# Designing a minibinder against Yersinia SseE

The target is pathogenicity island 2 effector protein SseE from Yersinia: MKFNSQHIEQYLLSKGCVIQSAFFENSTIKLGSEFLFDEYRVIYRIEQRELIICSLEISTEKNTPGNFLALFNFLHKLGKEIADILIVRMLVIDNIANQPLRLMRSRLIRVLIAKGAFSKNIDGNDWLLFDVSTGK

The starting design is a 78-residue minibinder: EKLLKKLLRSKNRKKVIKVFEKNFPPKDAKEFKKFLDRFKKNGDPEKIFEGFQRLINVFAAEKDSTVAKALIEFLRVL

Backbone model:
């Protein structure tokens, strides 16, 4: 029995999400599991009681700021509702030579920190973490 | 976008491909090369960045982050 995996899948199914495996392009490199939330394609993994968000693909012809906030609230609540998960974390890279991409990613980092994320260096990378362990 | 095409055909492209060839089966390394080649003509910088971000998040969670470091380094010149 896969720890955490069954509980997150049950939660996502109860919210009407369809879950499938995600691979890099047509390779055998498995990225994780994916589901759709509004216009977002979310790829995630669960490792040692941590929910790792591997991709937040923002793909919309009509960009509404509230849609990202709704996704963030959904992921945060997902992490809080599953007792086996203590941390929701993601790595948002902003050290990029392309200035428009760098500025966009830096803004995303600042928004997440304003929403309660904190930065931690894990194995040489600065991850953003949300502590969801309260009451668990 | 035109600069992105040049970078993908440069020494940086060769370097990151070599890391993939060392760490992955040949068919997976070939798929990575195909991903990079897709953006030679009319590459969307956001899409190639998202593909790299996905890979980085997976491999940066591992103890040996050689693959993640190579990808991050490539993004620094992108």
């Amino acid at each position: 029995m896969k720890f955490n995996s069954q509980h997150i899948e049950q939660y996502l199914l109860s919210k009407g999400c369809v879950i499938q495996s995600a691979f890099f392009e047509n390779s055998t490199i498995k990225l994780g599991s994916e589901f759709l939330f509004d216009e977002y394609r979310v790829i995630y993994r669960i490792e040692q009681r941590e929910l790792i968000i591997c991709s937040l693909e923002i793909s919309t012809e009509k960009n509404t700021p509230g849609n990202f906030l709704a996704l963030f609230n959904f992921l945060h609540k997902l992490g809080k509702e599953i007792a086996d998960i203590l941390i929701v974390r993601m790595l948002v890279i902003d050290n990029i030579a392309n200035q428009p991409l760098r500025l966009m990613r830096s803004r995303l980092i600042r928004v997440l920190i304003a929403k309660g994320a904190f930065s931690k260096n894990i194995d040489g990378n600065d991850w953003l973490l949300f502590d969801v362990s309260t009451g668990k | 976008e035109k600069l992105l095409k040049k970078l993908l055909r440069s020494k940086n492209r060769k370097k990151v491909i070599k890391v993939f060839e060392k760490n992955f089966p040949p068919k997976d390394a070939k798929e990575f090369k195909k991903f990079l080649d897709r953006f030679k003509k009319n590459g969307d910088p956001e899409k190639i960045f998202e593909g790299f971000q996905r890979l980085i998040n997976v491999f940066a969670a591992e103890k040996d982050s050689t693959v993640a470091k190579a990808l991050i380094e490539f993004l620094r010149v992108l």

The site centers on target strands carrying Ile52, Cys54, Leu91 and Trp127. A target loop from Phe24 to Ile29 also contributes, as does a hydrophobic patch of Ile93, Ile96 and Leu101. The binder lays helix 3 across the strands and helix 2 against the loop.

Every structure and binding outcome described here is computed, not measured. Each round mutates the current lead, the best design so far.

## Round 1: L55Q

Binder Leu55, in helix 3, rests against target Phe24. What happens when it becomes glutamine?

Prediction: A large loss, so Leu55 stays. The binder can no longer be placed reliably on the target. A polar amide is probably a poor partner for the aromatic ring.

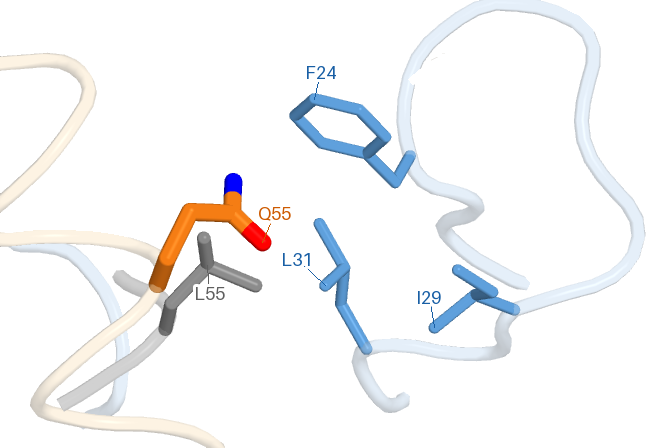
L55Q near target Phe24, Ile29 and Leu31, with the old side chain gray, the new one orange and target residues blue. In every panel, a dashed line is a polar contact in that particular model; some don't hold up in repeat predictions, and the text doesn't count them.

## Round 2: R38F

Binder Arg38, in helix 2, forms a salt bridge with target Glu25. How does phenylalanine compare?

Prediction: The loss is large and the mutation is dropped. With no dependable binding arrangement, contacts cannot explain why. A bulky, nonpolar ring may be ill suited to this spot beside an acid.

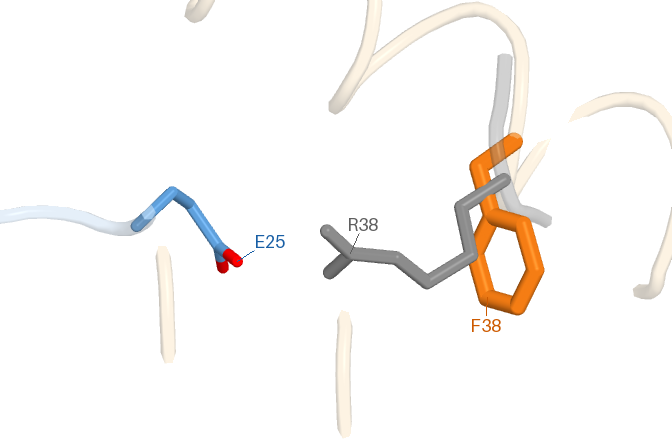
R38F beside target Glu25.

## Round 3: A61L

Binder Ala61, in helix 3, only grazes target Ile52, Arg89 and Trp127. What does leucine do here?

Prediction: A gain, and A61L enters the current lead. Leu61 settles against target Ile52 and Trp127, probably covering hydrophobic surface that alanine can hardly reach. Binder Lys63 also meets target Asp123.

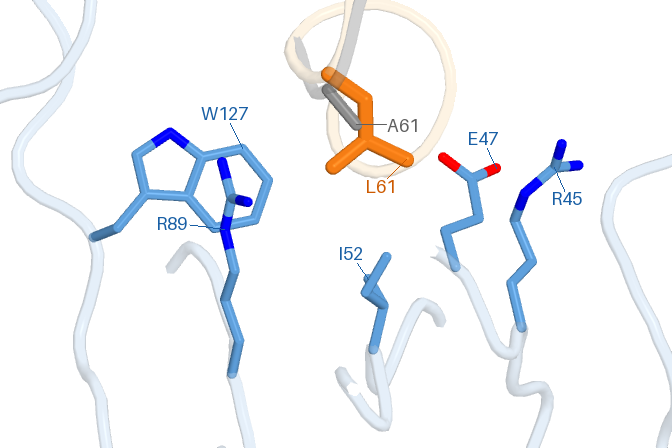
A61L among target Ile52, Arg89 and Trp127.

## Round 4: F59H

Binder Phe59, in helix 3, leans on target Ile29. What follows from a change to histidine?

Prediction: A loss, so Phe59 remains. His59 makes no lasting target contact, and hydrogen bonds to the backbone of target Leu91 and Ala97 disappear. The smaller, more polar ring likely fits less well beside isoleucine.

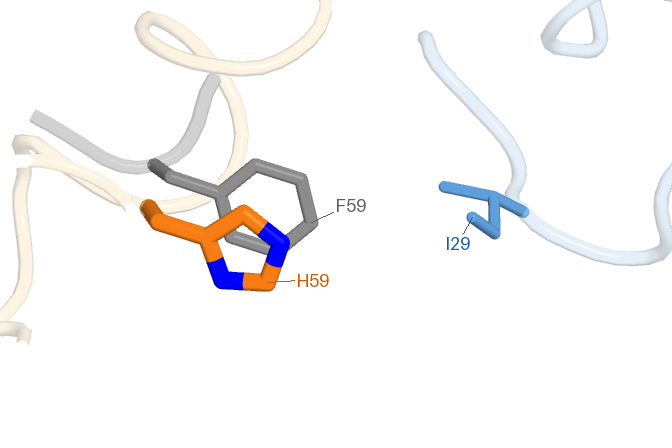
F59H next to target Ile29.

## Round 5: L61W, I72L and L78H

Binder Leu61 contacts target Ile52 and Trp127. Binder Ile72, in helix 4, brushes target Ile93 and Asn125, and the terminal Leu78 brushes target Ala97 and Asn98. What if they become tryptophan, leucine and histidine?

Prediction: Little changes, and none is kept. Trp61 touches target Glu47, Ile52 and Arg89, Leu72 meets target Ile93, and His78 skims target Ala97. These additions may be offset by contacts lost with target Trp127, Arg45 and Ile29.

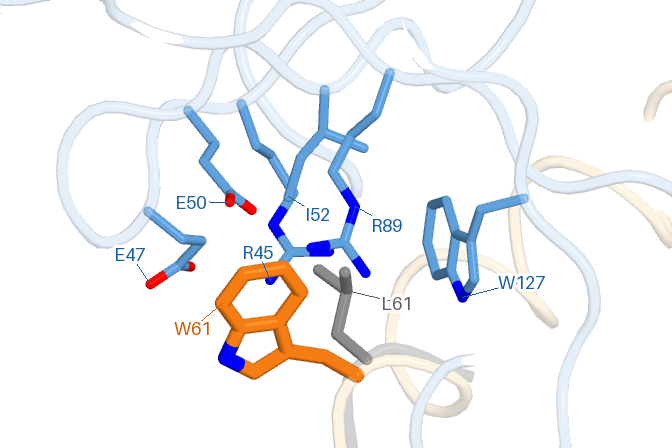
L61W with target Glu47, Ile52, Arg89 and Trp127.

## Round 6: A60Q, L61P and K63E

Around the end of helix 3, binder Ala60 touches target Trp127, Leu61 touches target Ile52 and Trp127, and Lys63 meets target Asp123. How do glutamine, proline and glutamate fare?

Prediction: Together they bring a large loss and are discarded. Gln60 still reaches target Trp127, but Pro61 makes only glancing contacts and Glu63 none that persist. Proline may distort the helix and glutamate may repel target Asp123, though their effects cannot be separated.

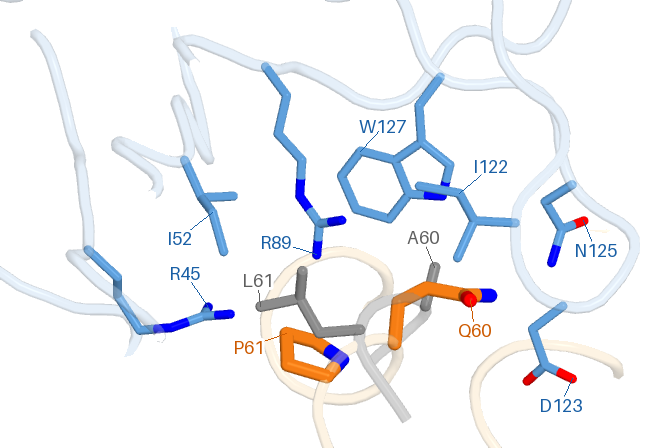
L61P and A60Q near target Ile52, Asp123 and Trp127.

## Round 7: E50D

Binder Glu50, in helix 3, lies near the like-charged target Glu57. Does shortening it to aspartate matter?

Prediction: There is no clear change, and Glu50 stays. Asp50 gains a salt bridge with target Arg105 but remains near target Glu57. Binder Gln53 loses its hydrogen bond to that arginine, so the trade may be even.

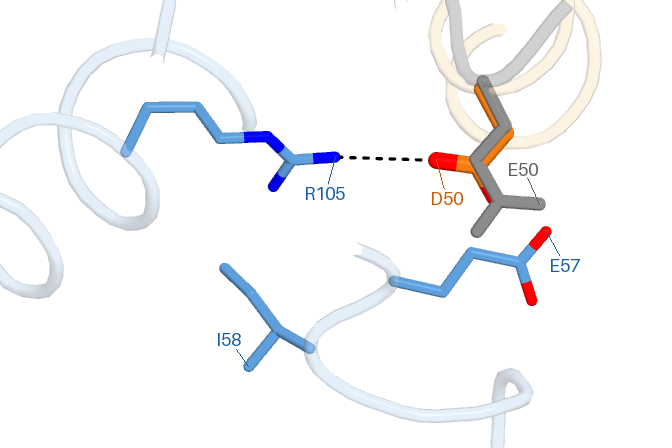
E50D with target Glu57 and Arg105.

## Round 8: E31A, L55V and V58A

Binder Glu31, in helix 2, contacts target Asn26 and Ser27. In helix 3, Leu55 meets target Phe24, and Val58 meets target Leu31, Arg45 and Cys54. What comes of substituting alanine, valine and alanine?

Prediction: A large loss rules out the set. The binder's position becomes uncertain, plausibly because the shorter side chains remove too much packing. No single mutation can be blamed.

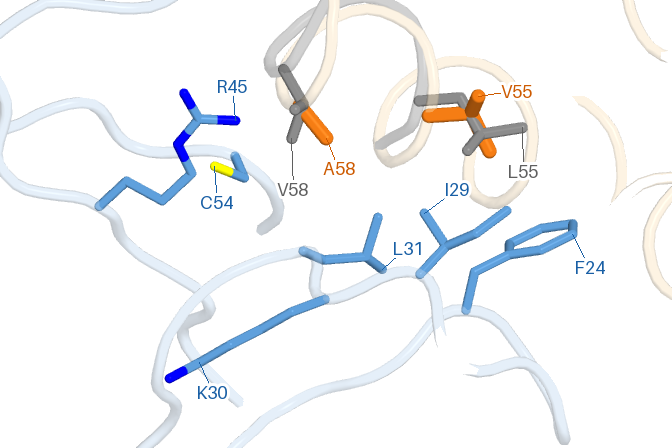
V58A and L55V near target Phe24, Leu31, Arg45 and Cys54.

## Round 9: N12L, F49I and N57T

Binder Asn12, in helix 1, has no regular target partner. In helix 3, Phe49 touches target Ile96, Leu101 and Arg105, while Asn57 hydrogen-bonds to the backbone of target Cys54. What about leucine, isoleucine and threonine?

Prediction: The trio yields a gain and joins the current lead. Leu12 remains unengaged, Ile49 retains target Ile96 and Arg105, and Thr57 sits against target Cys54 and Trp127 without the hydrogen bond. Binder Ile56 now reaches target Leu91, while binder Arg76 loses its backbone bond to target Ala97. Smaller side chains may seat helix 3 better, but the credit cannot be divided.

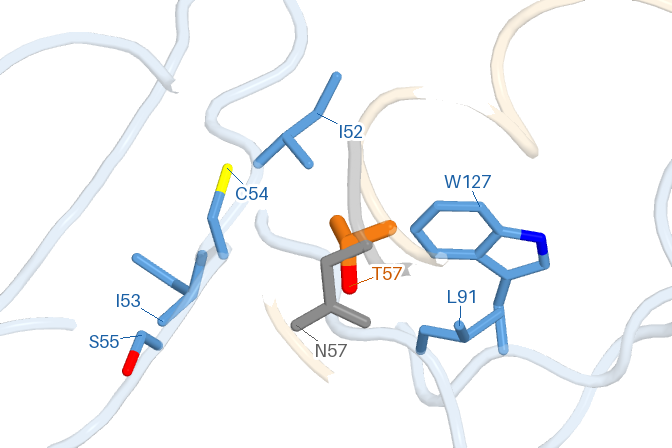
N57T near target Cys54, Leu91 and Trp127.

## Round 10: R76A

Binder Arg76, in helix 4, now only skims target Asn95 and Ala97. What does alanine change?

Prediction: Essentially nothing, so the current lead stands. Ala76 makes the same faint contacts, suggesting that the long charged side chain contributes little.

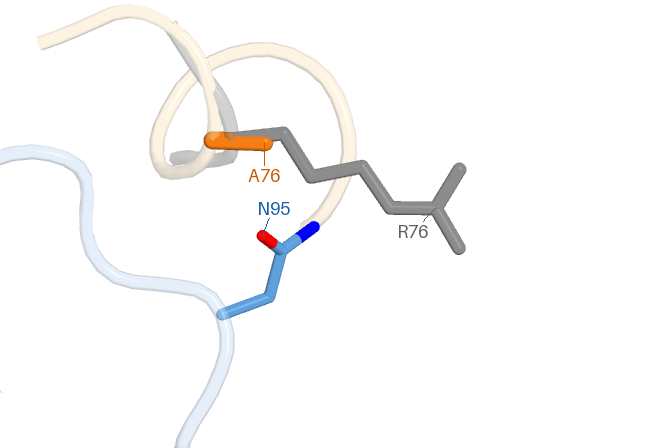
R76A beside target Asn95.

## Round 11: R54Q, A60V and R76A

Binder Arg54, in helix 3, touches target Leu31 and Ile43, hydrogen-bonds to target Ser55 and pairs with target Glu57, close to the like-charged target Arg41. Binder Ala60 grazes target Asn125 and Trp127, and Arg76 grazes target Asn95 and Ala97. How do glutamine, valine and alanine perform?

Prediction: A gain carries all three into the current lead. Gln54 preserves the packing and hydrogen-bonds to target Ser55 and Glu57. Val60 meets target Asn125, Ala76 stays peripheral, and binder Phe39 reaches target Leu101. Since R76A alone is neutral, relief of repulsion at 54 or added packing at 60 is the likelier cause.

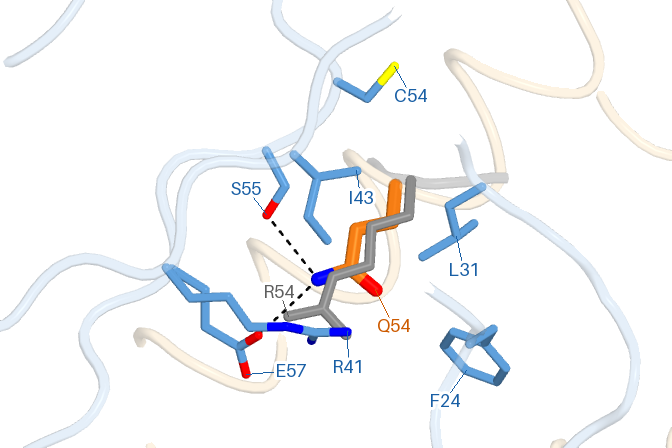
R54Q among target Leu31, Arg41, Ile43, Ser55 and Glu57.

## Round 12: D28S

Binder Asp28, in helix 2, lies along target Ser27 to Ile29 and hydrogen-bonds to Thr28 there. What is the effect of serine?

Prediction: The result is about level, and Asp28 is retained. Ser28 keeps the bonds to target Thr28 and the contact with target Ile29, so hydrogen bonding seems to matter more than charge.

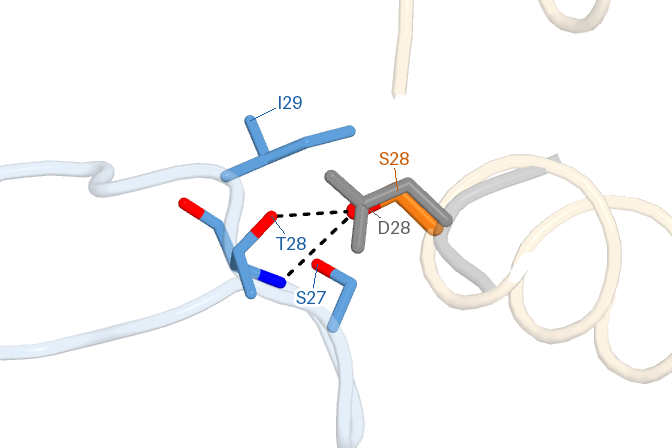
D28S along target Ser27, Thr28 and Ile29.

## Round 13: F35D

Binder Phe35, in helix 2, lies against target Phe24 and Glu25. What if it becomes aspartate?

Prediction: A large loss follows, so Phe35 stays. Asp35 puts negative charge beside target Glu25, and neither it nor binder Phe32 holds target Phe24. Lost aromatic packing is a likely cause, perhaps compounded by repulsion.

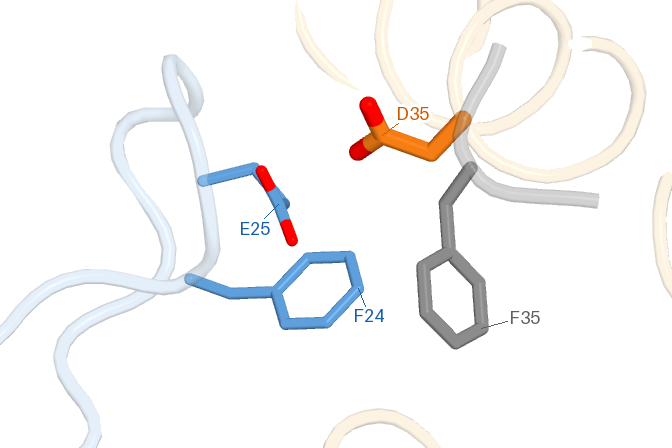
F35D beside target Phe24 and Glu25.

## Round 14: R38H

Binder Arg38 still pairs with target Glu25. How does histidine fare in its place?

Prediction: Neither gain nor loss emerges, and Arg38 remains. His38 has no stable target contact, and binder Lys47 lets go of target Glu57 and Ile58. The salt bridge at 38 appears dispensable in this design.

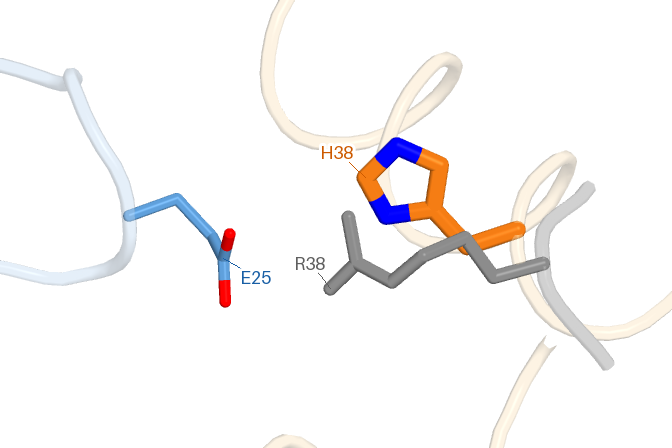
R38H near target Glu25.

## Round 15: I72F

Binder Ile72, in helix 4, lightly brushes target Asn125. Does phenylalanine make a difference?

Prediction: No appreciable change, and it is not adopted. Phe72 only skims target Leu91, Ile93 and Asn125, probably sitting too far out to bury much surface.

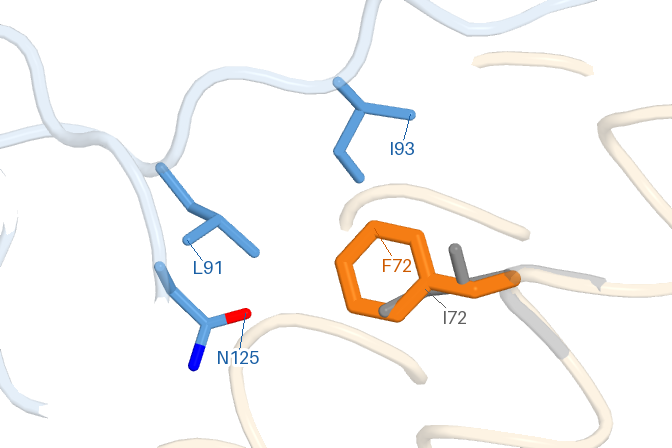
I72F with target Leu91, Ile93 and Asn125.

## Round 16: F35K

Binder Phe35 contacts target Phe24 and Glu25. What does lysine do there?

Prediction: It produces a large loss and is dropped. Lys35 touches both residues and even forms a salt bridge with target Glu25, but binder Phe39, Glu46 and Lys47 lose contacts. With both charges faring badly, the position seems to need a hydrophobic or aromatic group.

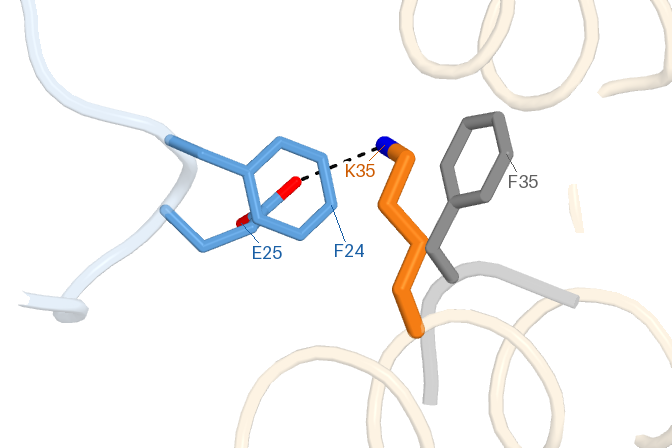
F35K beside target Phe24 and Glu25.

## Round 17: R38N

What happens when asparagine replaces binder Arg38, the partner of target Glu25?

Prediction: The outcome is roughly unchanged, and the current lead stands. Asn38 makes no sustained target contact. Two polar replacements are tolerated, so the R38F loss may reflect phenylalanine itself or the earlier design in which it is tested.

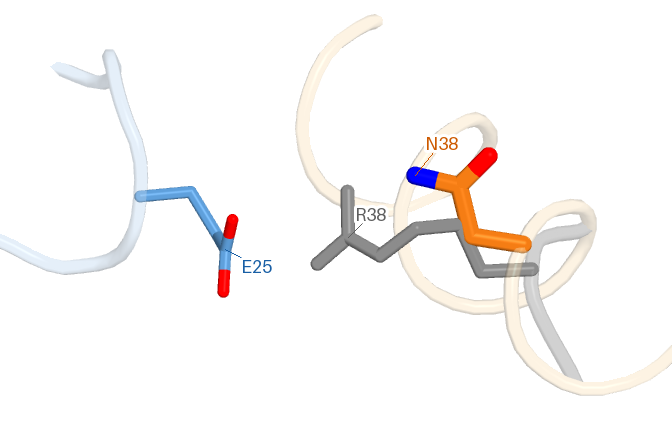
R38N near target Glu25.

## Round 18: T57L

Binder Thr57, in helix 3, sits against target Cys54 and Trp127. How does leucine compare?

Prediction: The loss is large, and Thr57 is kept. Leu57 additionally reaches target Ile52 and Leu91, yet binder Phe24, Phe39 and Glu46 lose their respective contacts with target Ile29, Leu101 and Met104. Extra bulk at the center may shift the whole binder.

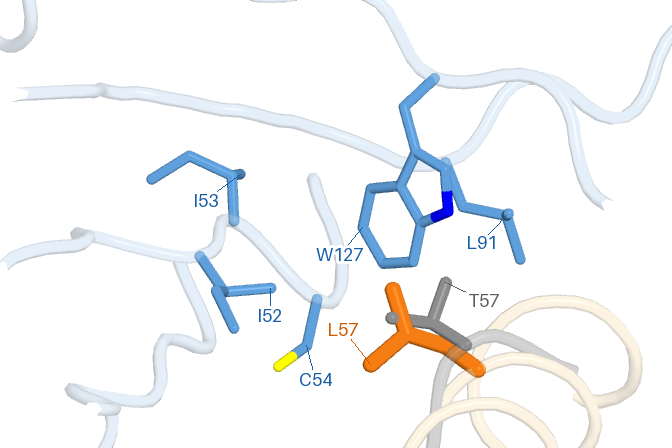
T57L among target Ile52, Cys54, Leu91 and Trp127.

## Round 19: F35G, Q53M and L75I

Binder Phe35 touches target Phe24 and Glu25. Gln53, in helix 3, meets target Ile93 and hydrogen-bonds to the backbone of target Leu91. Leu75, in helix 4, meets target Ile96 and shares a backbone hydrogen bond with target Ala97. What do glycine, methionine and isoleucine bring?

Prediction: A large loss, and none is carried forward. Gly35 loses hold of the target, Met53 trades its hydrogen bond for contacts with target Ile96, Leu101 and Arg105, and Ile75 keeps only the backbone bond. Removing Phe35 is a plausible cause, given the other losses there, but this round does not isolate it.

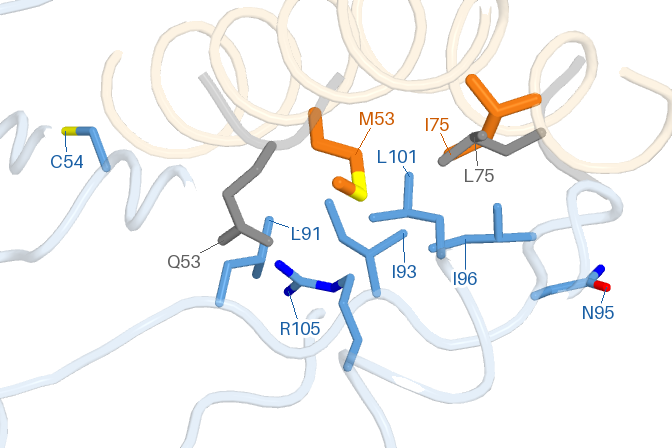
Q53M and L75I near target Leu91, Ile93, Ile96, Leu101 and Arg105.

## The final design

The best design comes from round 11 and shows a large predicted gain over the start. It carries N12L, F49I, R54Q, N57T, A60V, A61L and R76A.

Its sequence is: EKLLKKLLRSKLRKKVIKVFEKNFPPKDAKEFKKFLDRFKKNGDPEKIIEGFQQLITVFVLEKDSTVAKALIEFLAVL

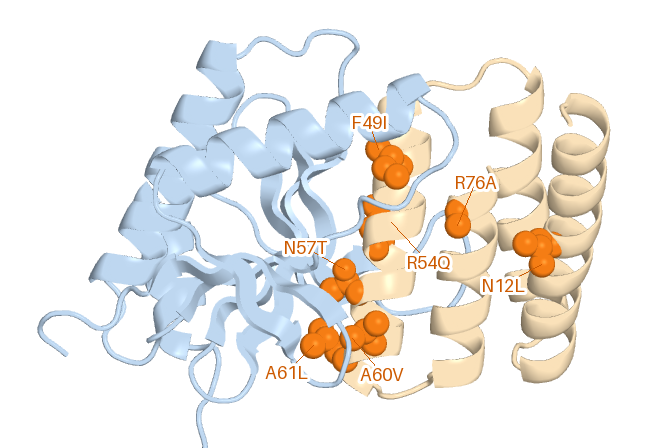
The final complex, with the target pale blue, the binder pale orange and side chains that differ from the start as orange spheres.

## What does SseE want from a binder?

The predictions favor a helix fitted closely to the target's strands. Leucine at binder position 61, against target Ile52 and Trp127, is the only gain traced to a single mutation. A compact Thr57 over target Cys54 and a neutral, hydrogen-bonding Gln54 near target Arg41 are favored as parts of combinations, as are Ile49 and Val60.

At the target loop bearing Phe24 and Ile29, the predictions favor hydrophobic side chains, namely binder Phe35, Leu55 and Phe59. There is more freedom at binder position 28, where serine can supply the hydrogen bonds, at 38, which accepts other polar residues, and at the peripheral 72 and 76.

The computed results argue against charge at binder position 35, polar replacements at 55 and 59, phenylalanine at 38, leucine's bulk at 57 and, less certainly, proline at 61. They also suggest that an extra salt bridge or contact is worth little if the rest of the interface loosens to accommodate it.